User: The target is Plasmid stabilization protein, from Bacteria.
Target sequence: MVRLSRRAEKALLVLDARLQERVKEAIRELAGSPLSGKKLKGQFEGLRSYRLGPLRIVYRFTKDWLEVAFVDYRKDVYR
Starting nanobody, numbered sequentially along the chain: QVQLQESGGGLVQTGGSLRLSCKASGRGFSSYIMAWSRQAPGKQREFVASISSSGGSTYYSGSVKGRFTVSRDNAKETVYLQMNDLKPEDSAVYYCAAQFDVGPPRPLEAFDYWGRGTQVTVSS

Co-folded model of the target and the binder:
């Protein structure tokens, strides 16, 4: 089961249609394979990050839920 | 991100019909799964029907399947529930709900946006 935070929804709504669809597809894949992202530390401990081109999808999961906490541009992605 | 307002409820006799509307305002209506639920006094809220963001997939509870039809008009930012062959057990407050569409519809507890509801009363 997938949930999106208000922050995540807002981020998706402002993406162009092609990139929004890529993010939706990645979220669906993460729902089936939630260990795919890297564990985060510090203030984001308990969350995972999945790289999608210039974006990252930050999320957590339980046995019943995948929750997308936010989606943003990776600041170091310009390489 | 959306605000929802239902209308079209009222009093109708058994066997009658009503059409409910839910007008959305805010951003991105076409990105949301829309659903109808209902709650009778003293009962838990129950799922009635849902429709995907494109309108291509619809789902119904067993109690309303064949009698109710959900539809949407994304240009008008409105979702509809056509209710035919109404029965006294259909009496409830009907709520419109929205969830961002990332795939198959989710249980009611996953829906984040809710309208205030519209009363439907079916007399014997």
């Amino acid at each position: 089961m997938v949930r999106l935070s208000r922050r995540a929804e807002k981020a998706l709504l402002v993406l162009d249609a092609r990139l929004q669809e890529r993010v939706k597809e990645a979220i669906r894949e993460l729902a089936g394979s939630p260990l795919s992202g890297k564990k985060l530390k510090g203030q984001f401990e308990g969350l995972r990050s999945y790289r999608l081109g210039p974006l990252r999808i930050v999320y957590r999961f339980t046995k019943d839920w995948l929750e997308v906490a936010f989606v943003d541009y990776r600041k170091d992605v310009y390489r | 991100q959306v605000q929802l307002q239902e209308s079209g409820g009222g009093l109708v006799q058994t066997g009658g019909s009503l059409r409910l509307s839910c007008k959305a305002s805010g951003r991105g209506f076409s990105s949301y799964i829309m659903a109808w639920s209902r709650q009778a006094p003293g009962k838990q809220r129950e799922f009635v029907a849902s429709i995907s963001s494109s309108g291509g997939s619809t789902y119904y509870s067993g109690s309303v399947k064949g009698r109710f039809t959900v539809s949407r008009d994304n240009a008008k930012e409105t979702v509809y529930l056509q209710m035919n062959d109404l029965k006294p057990e259909d009496s409830a407050v009907y709520y419109c709900a929205a969830q961002f569409d990332v795939g198959p519809p989710r249980p009611l507890e996953a829906f984040d946006y809710w309208g205030r509801g519209t009363q439907v009363t079916v007399s014997s």
Structures and binding outcomes alike are computed here, the outcomes estimated from predicted interfaces; nothing has been measured. Should I expect asparagine in place of Ser31 plus isoleucine in place of Val102 to boost binding?

Advisor: Yes, a boost is predicted, and both edits carry forward into the running best. In CDR1, Ser31 only grazes the target's Leu13 and Gln20, while Asn31 rests firmly on Leu13. In CDR3, Val102 sits against target Val2 and Leu4; Ile102 sits against Leu4 and Arg28 and keeps its backbone hydrogen bond to Arg28. The larger apolar side chain may suit this patch, though the edits came together.

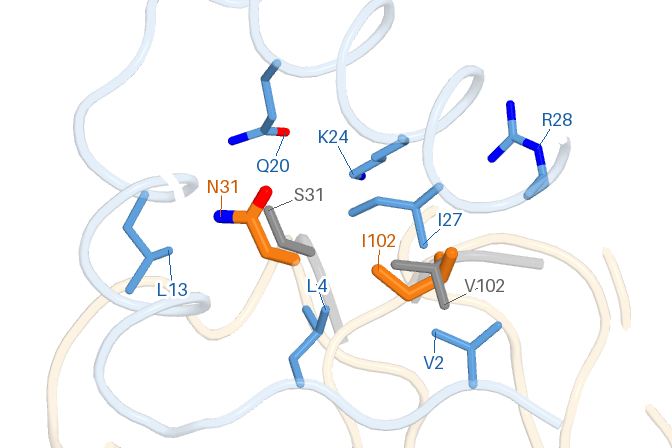
Asparagine in place of Ser31 and isoleucine in place of Val102, old side chains gray and new ones orange, with target residues including Leu4, Leu13 and Arg28 in blue. Here and below, any dashes link polar atoms that lie close in one sampled model; the text goes by what most predictions agree on, which may be fewer bonds.

User: Which direction does binding move with histidine in place of both Asn31 and Tyr32?

Advisor: Downward, by the predictions, so the running best stands. His31 still rests on target Leu13, as Asn31 does. The clearer change is next door in CDR1: Tyr32 hydrogen-bonds to target Glu9, and His32 only brushes it. Losing that polar link may be the cost, even though the binder's Arg106 gains contact with target Val2.

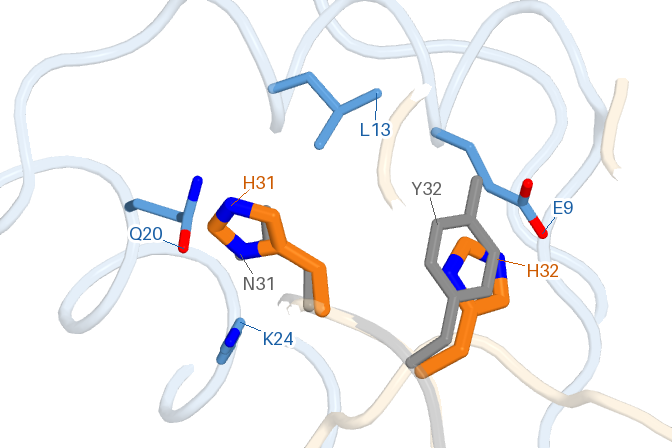
Histidine in place of Asn31 and of Tyr32, with target Glu9, Leu13, Gln20 and Lys24.

User: State whether valine in place of Phe100 plus arginine in place of Pro107 is favourable or unfavourable for binding.

Advisor: Unfavourable, the predictions say, and neither edit is kept. Both positions are in CDR3. Phe100 lies against target Leu4, Glu9, Leu12 and Leu13, and Pro107 against target Met1. The variant's placement is too uncertain to read new contacts. Valine is smaller and not aromatic, so it may fill the Phe100 site poorly; the arginine could also contribute.

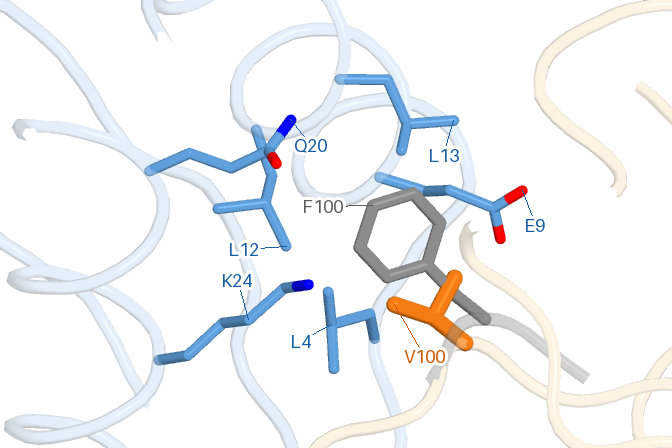
Valine in place of Phe100, with target Leu4, Glu9, Leu12, Leu13, Gln20 and Lys24.

User: Should I expect aspartate in place of Phe100 plus leucine in place of Tyr113 to boost binding?

Advisor: No, expect a large decline; the running best is unchanged. Phe100 has the mostly apolar surroundings just described, while Tyr113, also in CDR3, touches target Arg6 and Glu9 and hydrogen-bonds to both. The variant again has no trustworthy placement. A plausible reason is that aspartate brings negative charge to a greasy site near Glu9, while leucine's side chain cannot hydrogen-bond. The two effects cannot be separated.

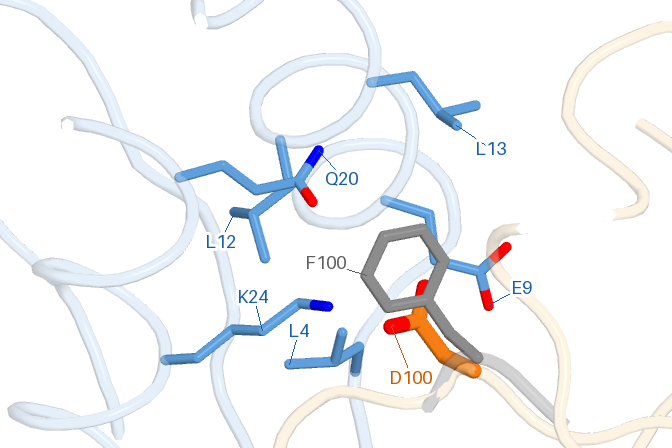
Aspartate in place of Phe100, laid onto the earlier design's pose, with target Leu4, Glu9, Leu12, Leu13, Gln20 and Lys24.

User: Which direction does binding move with leucine in place of Ile102 and serine in place of Arg106?

Advisor: Nowhere; it is predicted to stay about flat, and the running best is retained. Leu102 touches target Val2 and Leu4, where Ile102 touches Leu4 and Arg28, and the backbone hydrogen bond to Arg28 survives. Arg106 merely grazes Met1 and Val2 in this design, and Ser106 has no lasting contact. Tyr32 gains contact with Glu9 while Tyr113 loses its hydrogen bond to Arg6, so small gains and losses may cancel.

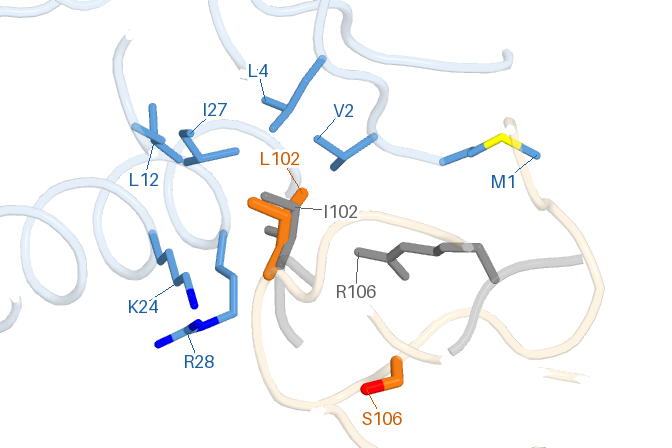
Leucine in place of Ile102 and serine in place of Arg106, with target residues including Met1, Val2, Leu4 and Arg28.

User: State whether glutamate in place of Asp101 plus serine in place of Asp112 is favourable or unfavourable for binding.

Advisor: Favourable, by prediction, and both edits join the running best. At 101 in CDR3, the backbone hydrogen bond to target Lys24 is the same before and after. Asp112, near the end of CDR3, forms a salt bridge with target Arg3 but also sits near Glu9, which shares its negative charge. Ser112 only skims Arg6 and Glu9. Relief from that repulsion may outweigh the lost salt bridge, but the glutamate's share is unknown.

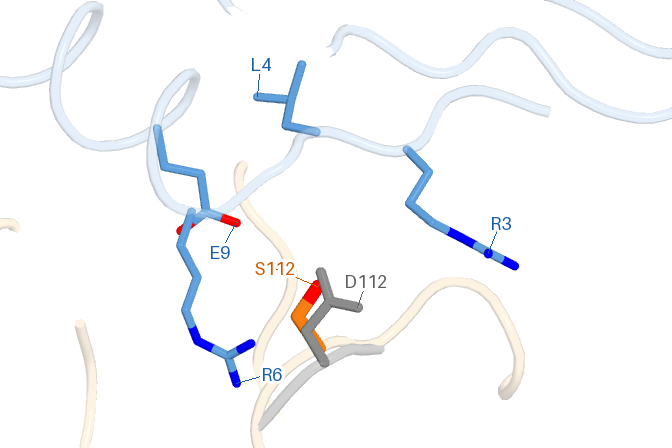
Serine in place of Asp112, with target Arg3, Leu4, Arg6 and Glu9.

User: Should I expect isoleucine in place of Gln99 plus aspartate in place of Glu101 to boost binding?

Advisor: No, a decline is predicted, so neither edit is adopted. Residue 99, at the start of CDR3, just grazes target Val2 with either side chain. Asp101 keeps the backbone hydrogen bond to Lys24, and Tyr32 even gains contact with Glu9. The contacts do not explain the drop.

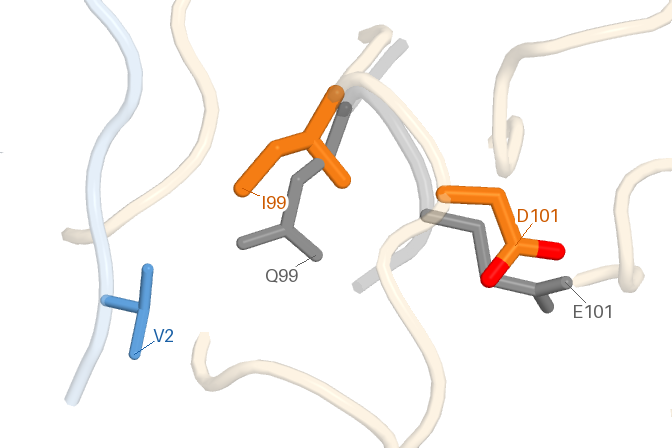
Isoleucine in place of Gln99 and aspartate in place of Glu101, with target Val2.

User: Which direction does binding move with methionine in place of Ile33 and aspartate in place of Glu101?

Advisor: Downward, as modelled, and the running best holds. Residue 33, in CDR1, has no stable target contact as isoleucine or as methionine. Residue 101 keeps its backbone hydrogen bond to Lys24. Once more the contacts offer no reason.

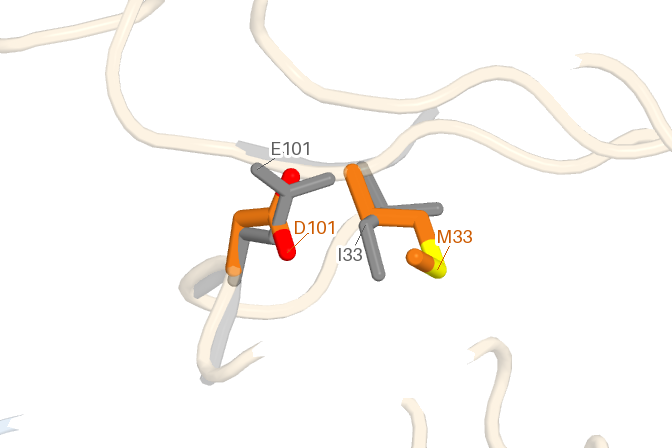
Methionine in place of Ile33 and aspartate in place of Glu101; no target residue is close enough to be drawn.

User: State whether lysine in place of Asn31 plus asparagine in place of Ile102 is favourable or unfavourable for binding.

Advisor: Strongly unfavourable, according to the predictions; the running best is kept. Asn31 now both rests on target Leu13 and hydrogen-bonds to Gln20. Ile102 nestles among Val2, Leu4, Lys24 and Ile27, with its backbone bonded to Arg28. The variant cannot be placed reliably, so its contacts are unknown. Polar asparagine probably suits the apolar part of that site less well than isoleucine, but the lysine may matter too.

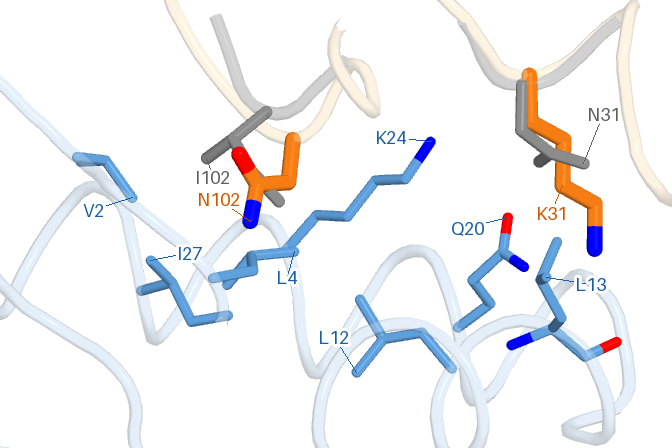
Lysine in place of Asn31 and asparagine in place of Ile102, laid onto the earlier design's pose, with target residues including Val2, Leu4, Leu13 and Gln20.

User: Should I expect isoleucine in place of both Gln99 and Pro104 to boost binding?

Advisor: Yes, a boost is predicted, and both edits enter the running best. Ile99 grazes Val2 much as Gln99 does. Pro104, in the middle of CDR3, has no steady partner, whereas Ile104 settles against target Val2 and Arg28. That added apolar contact is a likely contributor, though not an isolated one. Tyr32 also gains contact with Glu9 and Ala110 with Met1, while Ile102 loses Ile27.

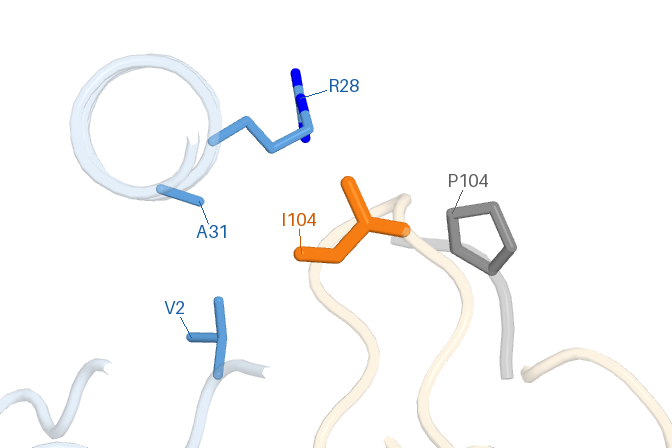
Isoleucine in place of Pro104, with target Val2, Arg28 and Ala31.

User: Which direction does binding move with leucine in place of Gly28 and aspartate in place of Glu109?

Advisor: Downward, the predictions suggest, and the running best remains. In CDR1, Gly28 brushes target Leu13, and Leu28 makes fuller contact. In CDR3, Glu109 rests on target Met1, while Asp109 only skims it. The shorter acid may reach less well, and the extra leucine contact evidently does not compensate.

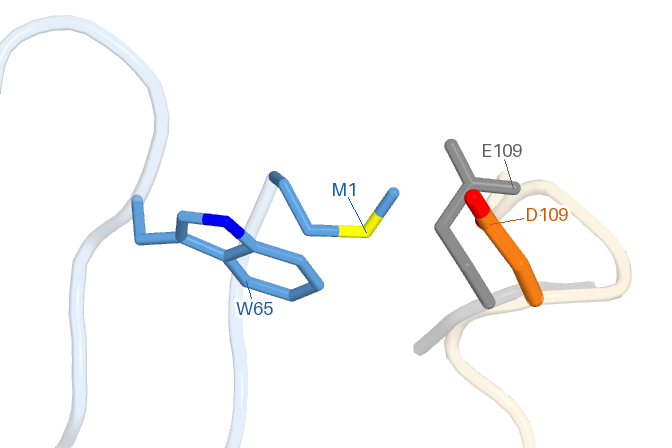
Aspartate in place of Glu109, with target Met1 and Trp65.

User: State whether aspartate in place of Glu101 plus methionine in place of Pro107 is favourable or unfavourable for binding.

Advisor: Unfavourable, in the predictions, so both edits are dropped. Residue 101 holds its backbone hydrogen bond to Lys24 either way. Pro107 rests on target Met1, but Met107 finds no steady partner, and Tyr113 loses its contact with Arg6. Those losses may outweigh Ile102's new contact with Lys24.

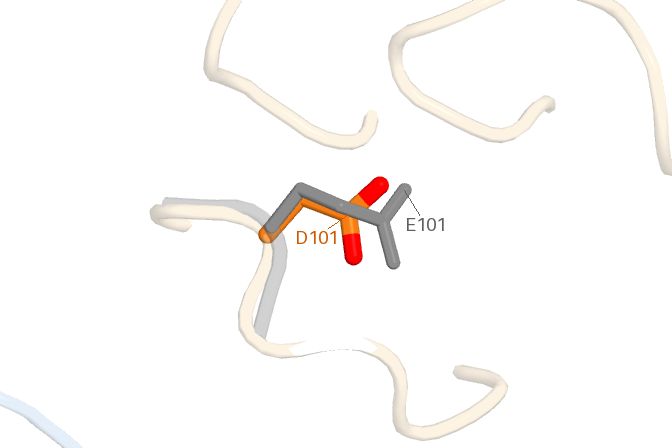
Aspartate in place of Glu101; no target residue is close enough to be drawn.

User: Should I expect proline in place of Gly28 plus leucine in place of Tyr113 to boost binding?

Advisor: No, a large decline is predicted, and the running best stays put. Pro28 contacts target Leu13 more fully than Gly28. Tyr113, however, touches Arg6 and Glu9 and hydrogen-bonds to Glu9, and Leu113 keeps none of this. Arg27 gains a salt bridge with Glu9 but also comes near the like-charged Arg6. Losing tyrosine's polar contact is the likelier cause, though proline is not excluded.

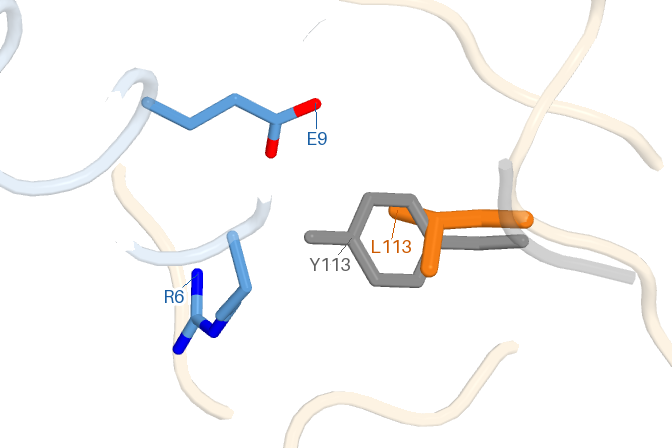
Leucine in place of Tyr113, with target Arg6 and Glu9.

User: Which direction does binding move with glutamine in place of Glu101 and tryptophan in place of Arg106?

Advisor: Sharply downward, by prediction; the running best is untouched. Glu101's backbone hydrogen bond to Lys24 disappears, leaving Gln101 grazing that residue. Arg106's side chain hydrogen-bonds to the backbone of target Val2, and Trp106 has no lasting contact at all. Two polar links go at once, which may explain the size of the drop.

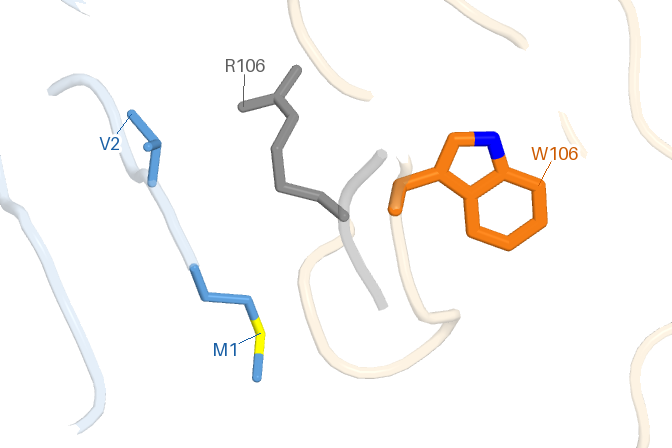
Tryptophan in place of Arg106, with target Met1 and Val2.

User: State whether glycine in place of Arg27 plus lysine in place of Ala110 is favourable or unfavourable for binding.

Advisor: Unfavourable, as predicted, and neither edit is retained. Arg27, in CDR1, skims Leu13 and Val14; Gly27 skims Arg6. In CDR3, Lys110 keeps Ala110's contact with Met1 and adds Trp65. Elsewhere, Arg106 trades its hydrogen bond to Val2's backbone for contact with Met1, and Tyr113 leaves Arg6. These indirect losses may outweigh the new contact.

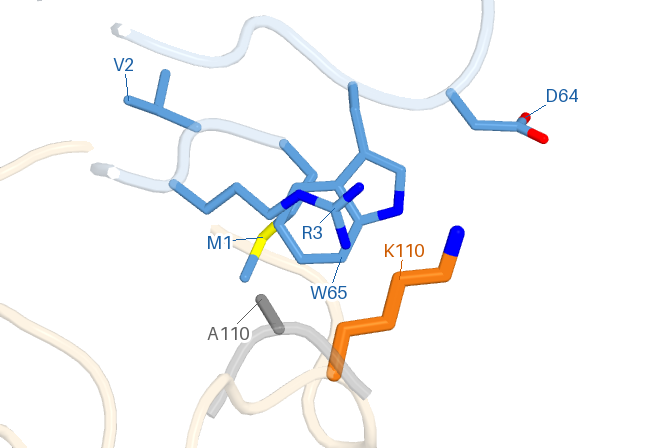
Lysine in place of Ala110, with target Met1, Val2, Arg3, Asp64 and Trp65.

User: Should I expect methionine in place of Tyr32 plus lysine in place of Glu109 to boost binding?

Advisor: No, expect a decline, and no change to the running best. Tyr32 touches target Glu9 and hydrogen-bonds to it; Met32 just brushes it. Glu109 rests on Met1, and Lys109 only grazes it. Methionine's side chain cannot replace tyrosine's hydrogen bond, a probable part of the loss.

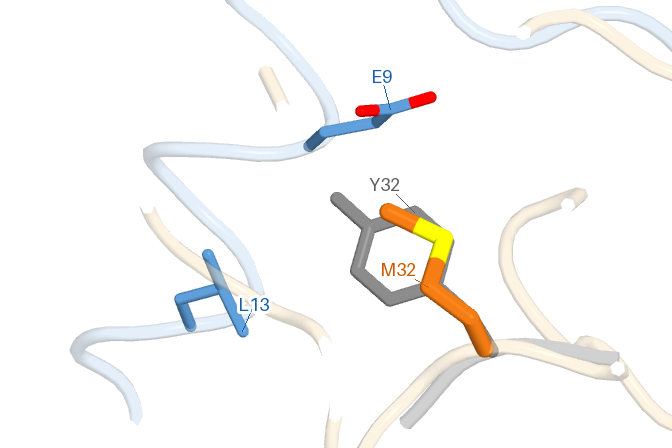
Methionine in place of Tyr32, with target Glu9 and Leu13.

User: Which direction does binding move with phenylalanine in place of Gly103 and threonine in place of Ala110?

Advisor: Downward, in the predictions, so the running best continues unchanged. Gly103, in CDR3, grazes Arg28, while Phe103 sits against Val2 and Arg28. Yet Ile104 loses both of those residues, so the bulky ring may simply take its place. Arg106 also loses its hydrogen bond to Val2's backbone, and Thr110 touches Met1 less than Ala110 does.

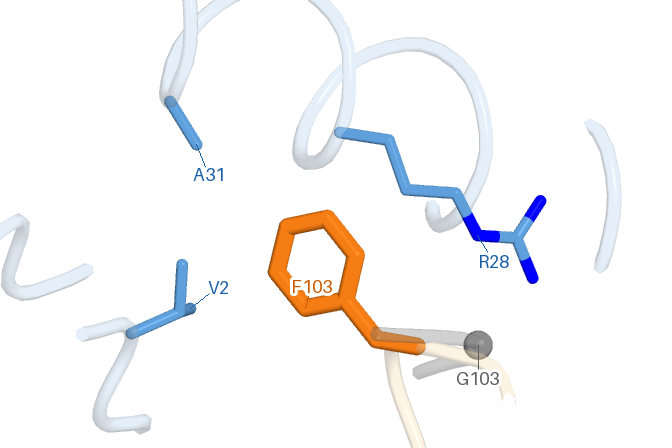
Phenylalanine in place of Gly103, with target Val2, Arg28 and Ala31.

User: State whether leucine in place of Arg27 plus proline in place of Ala110 is favourable or unfavourable for binding.

Advisor: Unfavourable, the modelling indicates, and both edits are set aside. Leu27 grazes Arg6 instead of Leu13 and Val14, and Pro110 keeps the contact with Met1. Arg6 gains hydrogen bonds from Gly26's backbone and from Tyr32, but Pro107 loses Met1 and Tyr113 loses Arg6. With gains and losses mixed, the contacts do not settle the reason.

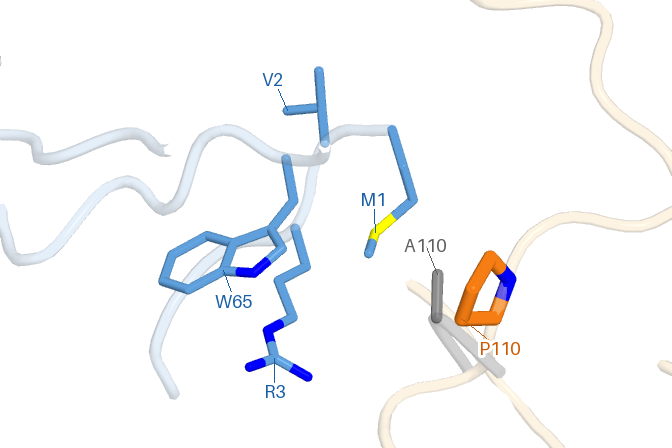
Proline in place of Ala110, with target Met1, Val2, Arg3 and Trp65.

User: Should I expect methionine in place of Tyr32 plus aspartate in place of Glu109 to boost binding?

Advisor: No, a large decline is predicted, and the running best stands. The edits put at risk Tyr32's contact and hydrogen bond with Glu9, and Glu109's contact with Met1. The variant has no dependable placement, so what replaces them is unknown. Loss of tyrosine's polar link is again a reasonable suspect.

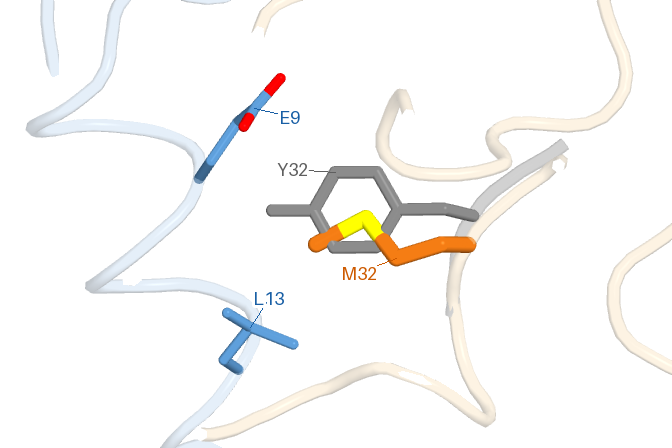
Methionine in place of Tyr32, with target Glu9 and Leu13.

User: Which design is best overall, and what does this target want from a binder?

Advisor: The best is the running best from the round that put isoleucine at 99 and 104. It also carries Asn31, Glu101, Ile102 and Ser112, and is predicted to bind far better than the start.
Final sequence: QVQLQESGGGLVQTGGSLRLSCKASGRGFSNYIMAWSRQAPGKQREFVASISSSGGSTYYSGSVKGRFTVSRDNAKETVYLQMNDLKPEDSAVYYCAAIFEIGIPRPLEAFSYWGRGTQVTVSS

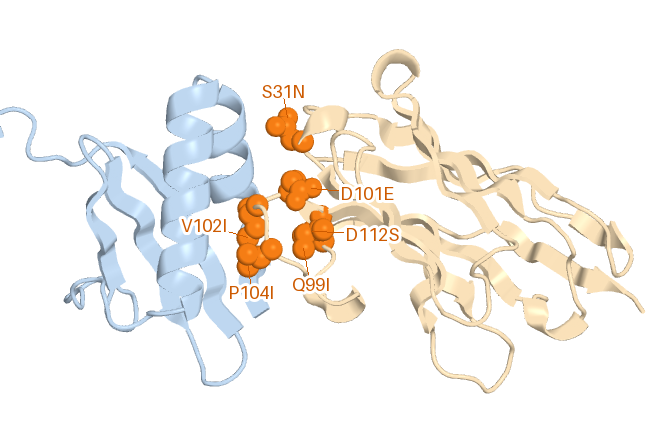
The whole final complex, target pale blue and binder pale orange, with side chains that differ from the start as orange spheres.

The predictions, with moderate confidence in the interface, favor a CDR3 that covers the target's apolar residues and polar side chains that meet its charged ones. Most edits came in pairs, so these lessons are tentative.

Keep a large aromatic at 100, against Leu4, Leu12 and Leu13; valine and aspartate both accompany losses. Keep an apolar side chain at 102: isoleucine serves well, leucine looks similar, and asparagine appears in a steep drop. Isoleucine at 104 adds contact with Val2 and Arg28.

Keep tyrosines at 32 and 113, where they can hydrogen-bond to Glu9. Histidine or methionine at 32, and leucine at 113, all come with declines. Asparagine at 31 suits Leu13 and Gln20 better than histidine or lysine seems to.

Near Met1, the predictions favor proline at 107, glutamate at 109 and alanine at 110; every replacement tried there falls in a losing pair. Arginine at 106 can bond to Val2's backbone, but its value is less certain, since serine came with no net change in an earlier design. Glutamate at 101 looks preferable to aspartate, for reasons the contacts do not show.

Avoid negative charge near Glu9, bulk at 103 that displaces Ile104, and trading the tyrosines' polar contacts for extra grease in CDR1.